Engineer: The target is the DNA polymerase III beta subunit from Dhillonvirus, and the site consists mostly of loops, with some helix and strand residues.

The target sequence is: MAPNYRLHNHEEIKMIKVNYADLKAATICAATNDVRYFLNGVFFDEKGYIVATDGHRLFCGSAVVPEGESKIVSIKGRLPTKFEYCNIDGTSAAFFDSKDVLIATIPIEIVDGRFPDWRRVTSFVSNKVEAIGFKGAYLSDACKIAKLFDHKFEGLKLEFQGVDKATRVLFKGGAFLVIMPMRL

The starting nanobody is: QVQLVESGGGLVQPGGSLRLSCAASGFTFEEIDNSDLGWFRQAPGQGLEAVAAIYTGDGSTYYADSVKGRFTISRDNSKNTLYLQMNSLRAEDTAVYYCAALIPTTNGGGLLRDYWGQGTLVTVSS

A model of the two together, with the target as the first chain:
């Protein structure tokens, strides 16, 4: 039985909803203080995705996004350390626990700008590599993200395309990360 | 080798018009079908703001709310030039305007490769 999913129909077209793991992972991957200011936030895609990138790695996860309401959101404060889900309207992010109790409300800013065509940069063609280099912090972040989606995390699944092409990291539930390699 | 060179800035009175041009070299607009070509501006004491963009894949356009109905982005592929027609100019449009090309890439420089012009000053003042 999923009673609450249908009972909120009146506001479903105006409110973004995103779970803890997806929002936290996107926040890890968003740019901060980039001159390309449209990267300094998380993108909600109307087809039900949350996406963030700093131009070197990109996270894609799931969110509930009203039709026609794609937008880049900058949350103007620190996320709570624990929450179940977040509802975002045009002015604020409201954070709730597993019992639907409000934990915090944080202001947001809608970022004017066009988010990159993330679907094209995440296309994937498998190819073998003998050796490949990465910025270590990106692999560390991939591990942090994997634990958000799987409490019994034991490893990462890395899919390669070549030494000069993005590597894809798959997480439980269909979320993924792409990471540009570096030459060493 | 890639260059973007803006021109057309200057002093104009409120209510006036200007057309900015951005000549691109080192690539052609026809060669890229997955990129944003755009105009950005920075007013004194402010951060960088996206003004308008055109997507090379399908020609769809973006405009900041502050310029909708007043500014028009366009391009001429035969001249490899991007334009911004600015009408009904206001004092708050005073800024340095930059042309940019934002090109997604899967090769070893990052997921996005961005190219920027040096900017052209637009001053709207009585």
């Amino acid at each position: 039985m999923a009673p609450n999913y249908r009972l909120h129909n009146h506001e479903e077209i105006k409110m973004i909803k995103v779970n803890y793991a997806d929002l936290k992972a996107a926040t890890i991957c968003a740019a901060t203080n980039d001159v390309r200011y449209f990267l300094n936030g998380v993108f909600f895609d109307e087809k039900g995705y949350i996406v963030a990138t700093d131009g070197h790695r990109l996270f894609c996860g799931s969110a509930v996004v009203p039709e026609g309401e794609s937008k880049i959101v900058s949350i103007k404060g620190r996320l709570p350390t624990k929450f179940e889900y977040c509802n975002i309207d045009g002015t604020s992010a409201a954070f709730f626990d597993s019992k639907d109790v409000l934990i915090a409300t944080i202001p947001i800013e809608i970022v004017d700008g066009r988010f990159p065509d993330w679907r094209r940069v995440t296309s994937f063609v498998s190819n073998k590599v003998e050796a490949i280099g990465f910025k270590g912090a990106y692999l560390s972040d991939a591990c942090k993200i994997a634990k958000l989606f799987d409490h019994k995390f034991e490893g990462l699944k890395l899919e390669f395309q070549g030494v000069d092409k993005a590597t894809r990291v798959l997480f439980k539930g269909g979320a993924f990360l792409v990471i540009m390699p570096m030459r060493l | 080798q890639v260059q973007l060179v803006e021109s057309g800035g200057g002093l104009v009175q409120p209510g006036g018009s200007l057309r900015l041009s951005c000549a691109a070299s080192g690539f052609t607009f026809e060669e890229i079908d997955n990129s944003d070509l755009g105009w950005f501006r920075q007013a004194p004491g402010q951060g960088l703001e996206a003004v308008a963009a055109i997507y090379t894949g399908d020609g769809s356009t973006y405009y900041a709310d502050s310029v909708k109905g007043r500014f028009t982005i366009s391009r001429d592929n035969s001249k490899n030039t991007l334009y911004l027609q600015m009408n009904s100019l206001r004092a708050e449009d005073t800024a340095v305007y930059y042309c940019a090309a934002l090109i997604p890439t899967t090769n070893g420089g990052g997921l996005l490769r961005d190219y920027w012009g040096q900017g052209t000053l637009v001053t709207v003042s009585s």

Analyst: Every structure and binding outcome here is computed, with nothing measured. Numbering runs sequentially along each chain, without an antibody scheme.

At the start, the binder's CDR3 places Leu111 among target Gly55, His56, Arg57, Leu58, Val178 and Met180. CDR1 and CDR2 meet the target between Asp112 and Arg120, while the framework covers target Val35, Tyr37 and Phe38. Each trial is compared with the baseline, the best design so far.

Engineer: What does L102F do in CDR3?

Analyst: It ranks better and becomes the baseline. Leucine rests on target Phe38, and the broader phenylalanine also reaches target Arg36. Binder Trp116 gains contact with target Val35. The added packing plausibly outweighs the losses, which include binder Asp36's salt bridge to target Arg114.

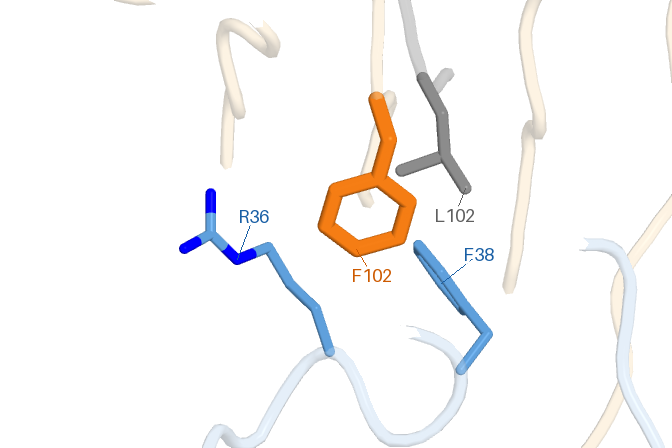
L102F beside target Arg36 and Phe38, with the old side chain gray, the new one orange and target residues blue. Here and below, any dashes link polar atoms that lie close in one sampled model; the discussion ignores those that don't recur across predictions.

Engineer: How about D33N/T105A/N107H/G108L?

Analyst: The calculation disfavors it. Binder His107 packs against target Lys165, and binder Leu108 against target Asp164 and Arg183, but neutralizing binder Asp33 removes its salt bridge to target Arg120. No single mutation can be blamed.

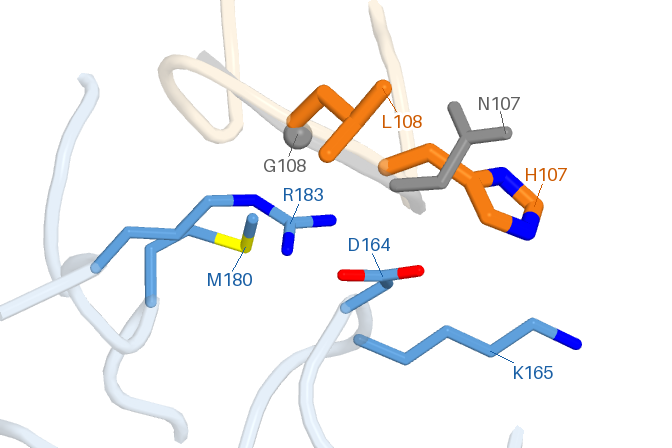
G108L and N107H with target Asp164, Lys165, Met180 and Arg183.

Engineer: And N34I/D36N/F102I/L112F?

Analyst: It ranks about the same, so the baseline stays. Binder Phe112 trades target Phe38 for Thr53 and Gly55, while binder Asn36 picks up that phenylalanine. Binder Ile102 keeps its predecessor's partners, but CDR1 loses its packing and salt bridge with target Arg120. Gains and losses may cancel.

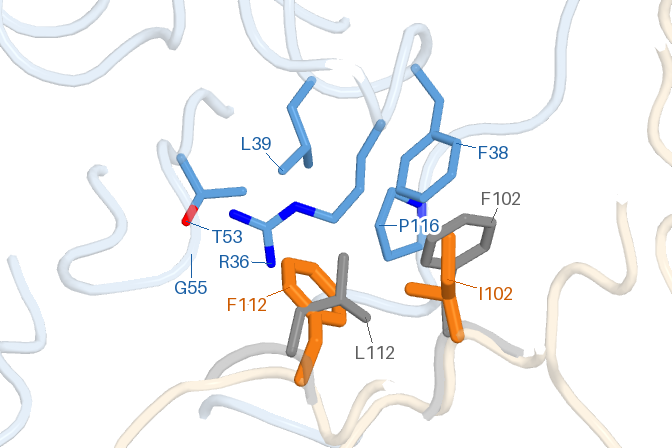
L112F and F102I with target Arg36, Phe38, Leu39, Thr53, Gly55 and Pro116.

Engineer: What happens with T106S in CDR3?

Analyst: It is predicted to be tolerated, without a gain, and is not kept. Removing the methyl group exchanges packing on target Val121 for a backbone hydrogen bond with target Ala166.

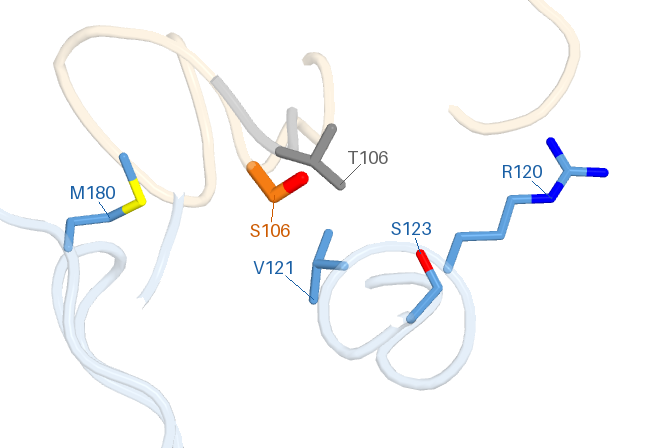
T106S near target Arg120, Val121 and Met180.

Engineer: And G110A, further along that loop?

Analyst: The modelled interface improves, and the mutation is carried forward. Like glycine, alanine only grazes target Gly55, His56 and Met180. However, binder Asn107 and Gly108 gain contacts with target Asp164, and binder Gly109's backbone bonds to target His56, although binder Thr106 loosens from target Val121. The less flexible alanine may steady the loop.

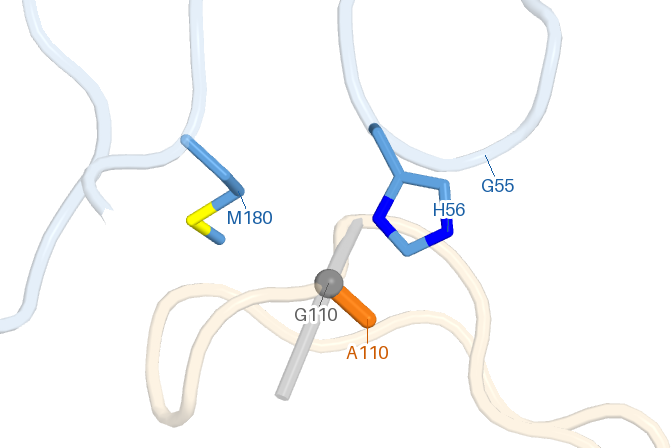
G110A beside target Gly55, His56 and Met180.

Engineer: What does A53W do in CDR2?

Analyst: The ranking hardly moves, so alanine stays. Despite its size, tryptophan still only brushes target Tyr37, and binder Phe40 loses its packing on that residue.

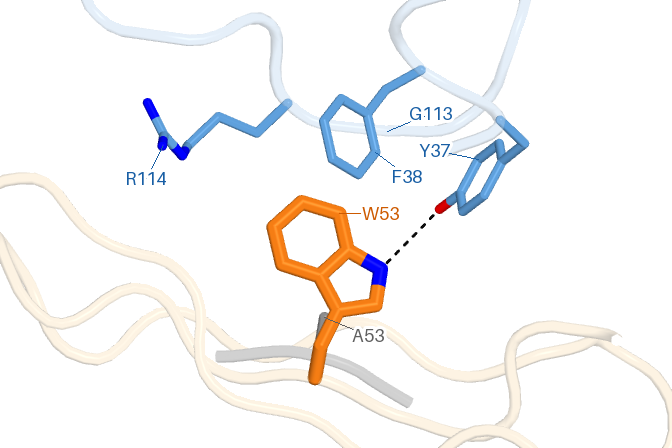
A53W near target Tyr37, Phe38 and Arg114.

Engineer: What about L111Y?

Analyst: The design is far less likely to bind, by the model. Leucine sits in a largely nonpolar pocket that includes target Leu58, Val121, Val178 and Met180, with its backbone bonded to target Gly55. The tyrosine variant has no reliable placement, perhaps because the ring and hydroxyl fit that pocket poorly.

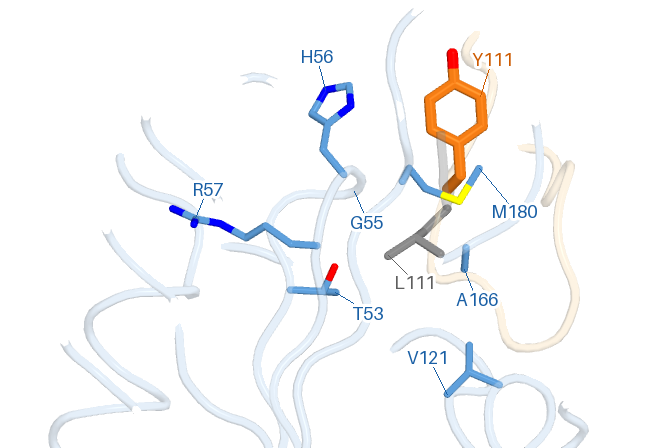
L111Y with target Gly55, His56, Arg57, Val121 and Met180.

Engineer: How does T106S fare on the present baseline?

Analyst: This time it ranks worse. Threonine now makes only glancing contacts, and serine loses those with target Arg120 and Val121. That hardly explains the drop, but the result shows that a mutation's effect can depend on its background.

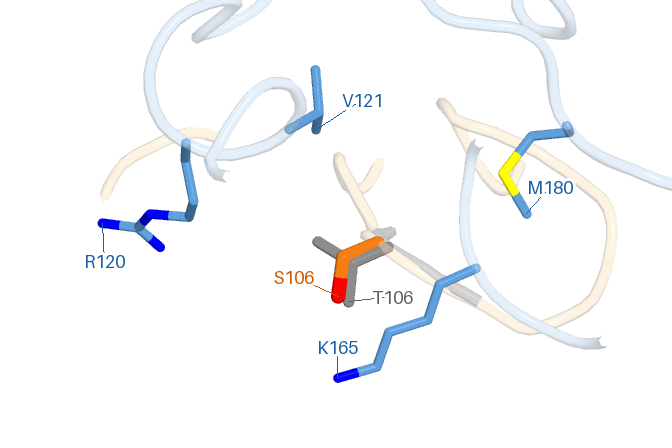
T106S with target Arg120, Val121, Lys165 and Met180.

Engineer: And Y55Q/F102D/P104M/G108H?

Analyst: The set is predicted to be severely damaging. In the baseline, binder Tyr55 lies against target Arg114, binder Phe102 against target Arg36 and Phe38, and binder Gly108 bonds to target Asp164. Losing both aromatic rings could matter, but the new complex is too uncertain to interpret.

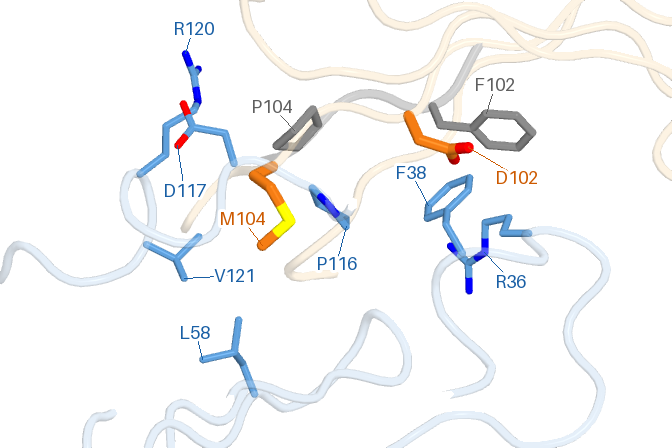
P104M and F102D with target Arg36, Phe38, Pro116 and Val121.

Engineer: What does L111H give?

Analyst: It ranks far worse. Leucine's pocket contacts give way to a complex the model cannot settle. Histidine is smaller than tyrosine, so polarity or a flat shape may matter as well as bulk.

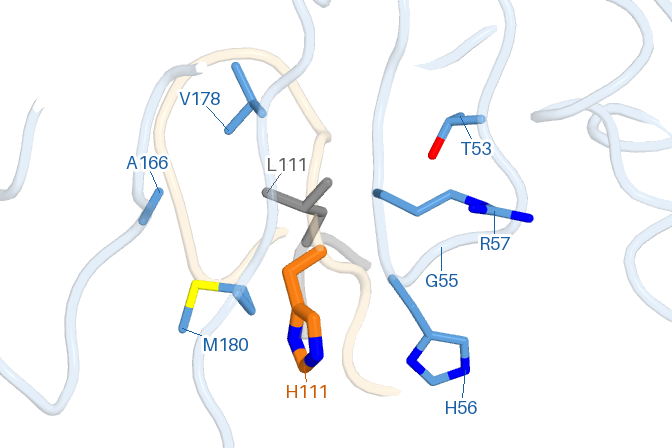
L111H with target Gly55, His56, Val178 and Met180.

Engineer: How about A53K?

Analyst: The calculation is essentially indifferent, and the baseline stands. Lysine's long chain packs against target Tyr37 and Phe38, while binder Asn34 loses its packing on target Asp117. Extra contact here brings no evident benefit.

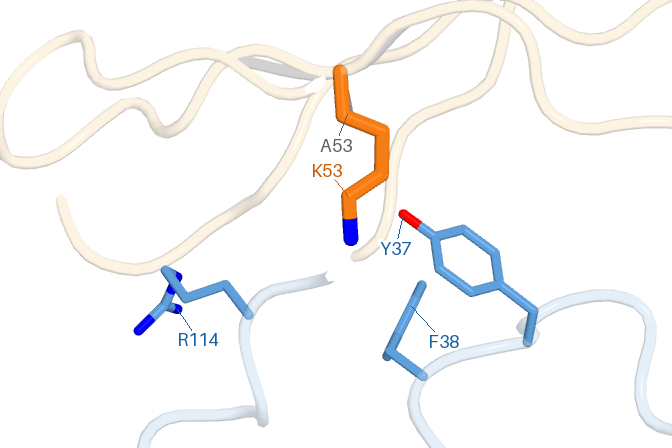
A53K beside target Tyr37, Phe38 and Arg114.

Engineer: And Y62N/T105D/G108R/L111Y?

Analyst: The modelled interface deteriorates sharply. Binder Tyr62, which lay against target Tyr37 and Asp112, is gone along with the pocket leucine, and no dependable arrangement emerges. L111Y could be enough, given its effect alone, so this says little about the others.

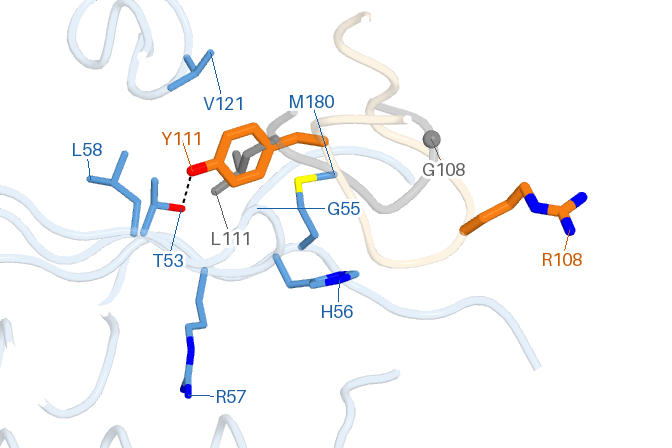
L111Y and G108R with target Gly55, His56, Leu58 and Met180.

Engineer: What does L112F do by itself?

Analyst: By the model, binding becomes less likely. Phenylalanine keeps target Leu39 and Pro116 and adds Gly55, but loses target Phe38 and a backbone hydrogen bond to target Arg36. The ring may shift the loop, a cost that the earlier combination or background perhaps masks.

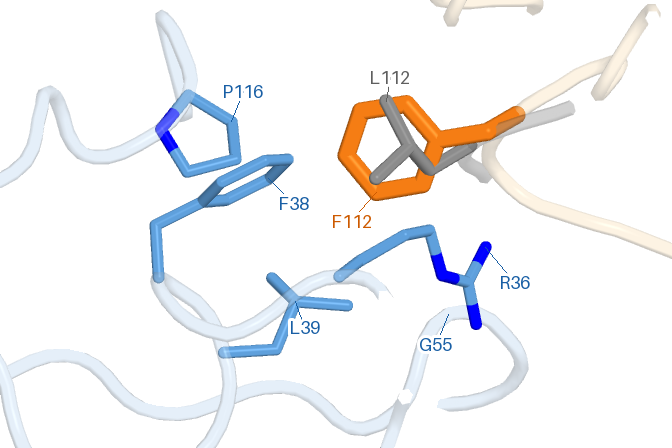
L112F among target Arg36, Phe38, Leu39, Gly55 and Pro116.

Engineer: What about D33N/S60V/P104G/L111V?

Analyst: It is strongly disfavored by the calculation, which cannot place the binder with confidence. Valine may be too short for the leucine's pocket, glycine may loosen CDR3, and asparagine cannot form the salt bridge to target Arg120. These effects cannot be separated.

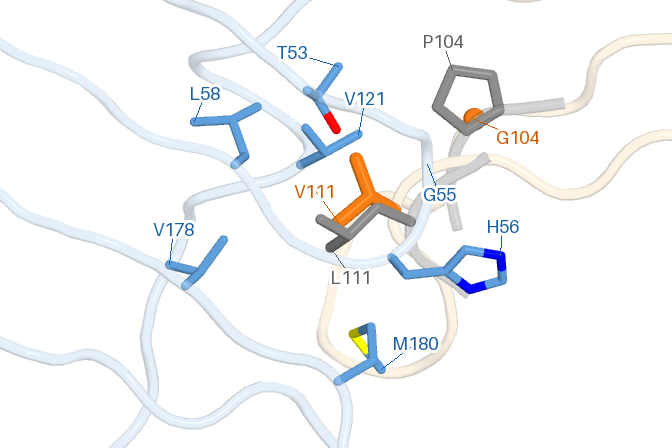
L111V and P104G with target Leu58, Val121, Val178 and Met180.

Engineer: And D33K/T105V/N107S/A110S?

Analyst: It ranks level with the baseline and is not adopted. Binder Ser110 bonds to the backbone of target Gly55, and binder Ser107 retains packing on target Asp164. The charge reversal removes the salt bridge to target Arg120, which therefore seems dispensable in this combination.

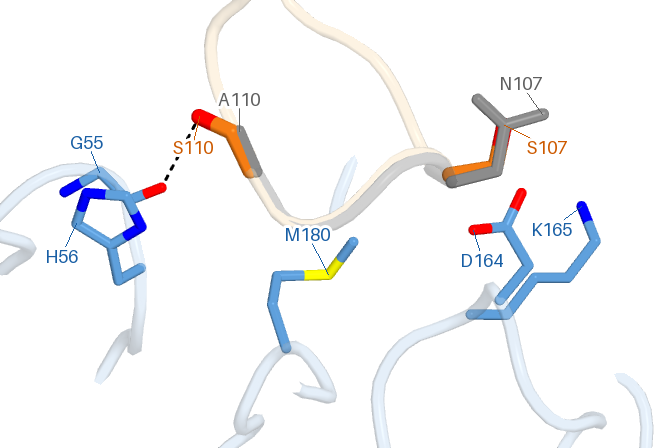
N107S and A110S with target Gly55, His56, Asp164 and Lys165.

Engineer: What does D36H do in CDR1?

Analyst: It is predicted to be highly advantageous and becomes the baseline. Aspartate only skims target Arg114, whereas histidine packs against target Phe38 and Arg114 and hydrogen-bonds to that arginine's backbone. A ring that both packs and bonds appears to suit this spot better than a loosely paired charge.

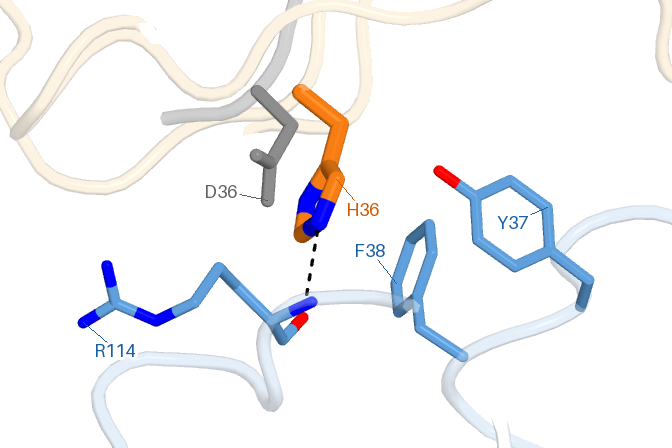
D36H beside target Tyr37, Phe38 and Arg114.

Engineer: How about N34L/A53I/P104L/G109Y?

Analyst: The calculation favors it, and all four are kept. Binder Tyr109 replaces a backbone bond to target His56 with packing on target Asp164, Pro181, Met182 and Arg183. Binder Leu104 engages target Pro116, Asp117 and Val121, where proline made little contact. Binder positions 34 and 53 lose packing, so the CDR3 pair may supply the gain, though neither is isolated.

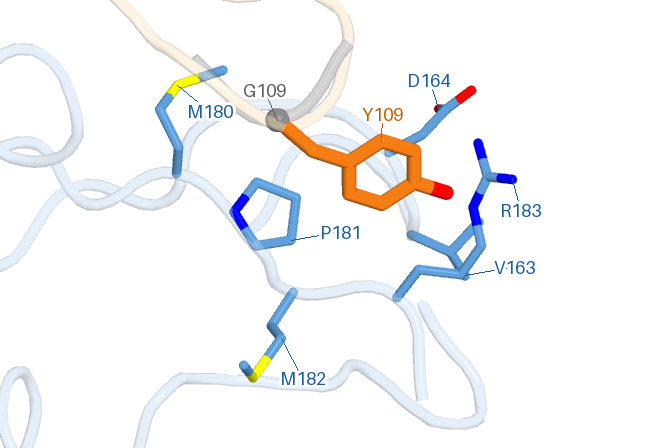
G109Y with target Asp164, Pro181, Met182 and Arg183.

Engineer: Which design is best overall?

Analyst: The one carrying N34L/D36H/A53I/L102F/P104L/G109Y/G110A. It ranks far better than the start, and its interface is confidently predicted.

Its sequence is: QVQLVESGGGLVQPGGSLRLSCAASGFTFEEIDLSHLGWFRQAPGQGLEAVAIIYTGDGSTYYADSVKGRFTISRDNSKNTLYLQMNSLRAEDTAVYYCAAFILTTNGYALLRDYWGQGTLVTVSS

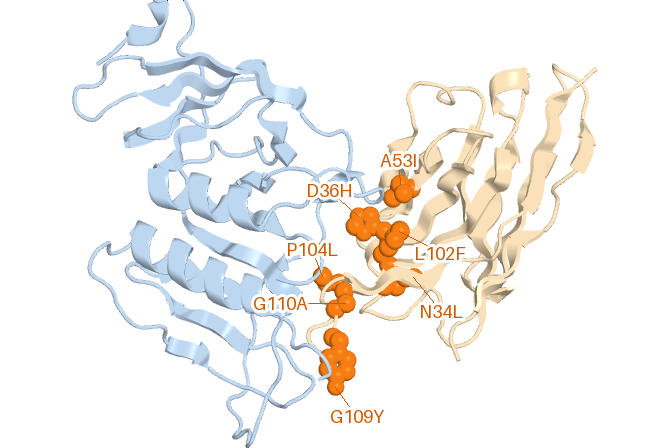
The whole final complex, with the target pale blue, the binder pale orange and side chains that differ from the start as orange spheres.

Engineer: What does this target want from a binder?

Analyst: The predictions favor a CDR3 anchored by Leu111 in the pocket around target Leu58 and Met180, with backbone bonds to target Gly55 and Asp164. On the binder, they also favor Leu112 beside that anchor, alanine over glycine at 110, aromatic Phe102 against target Arg36, and His36 bonding to target Arg114's backbone. Binder Leu104 and Tyr109 extend the packing, though their support comes only from a combined trial.

Binder position 53 accepts large side chains without clear gain. The predictions argue against phenylalanine at 112, against serine at 106 once Ala110 is present, and most strongly against polar rings in place of Leu111.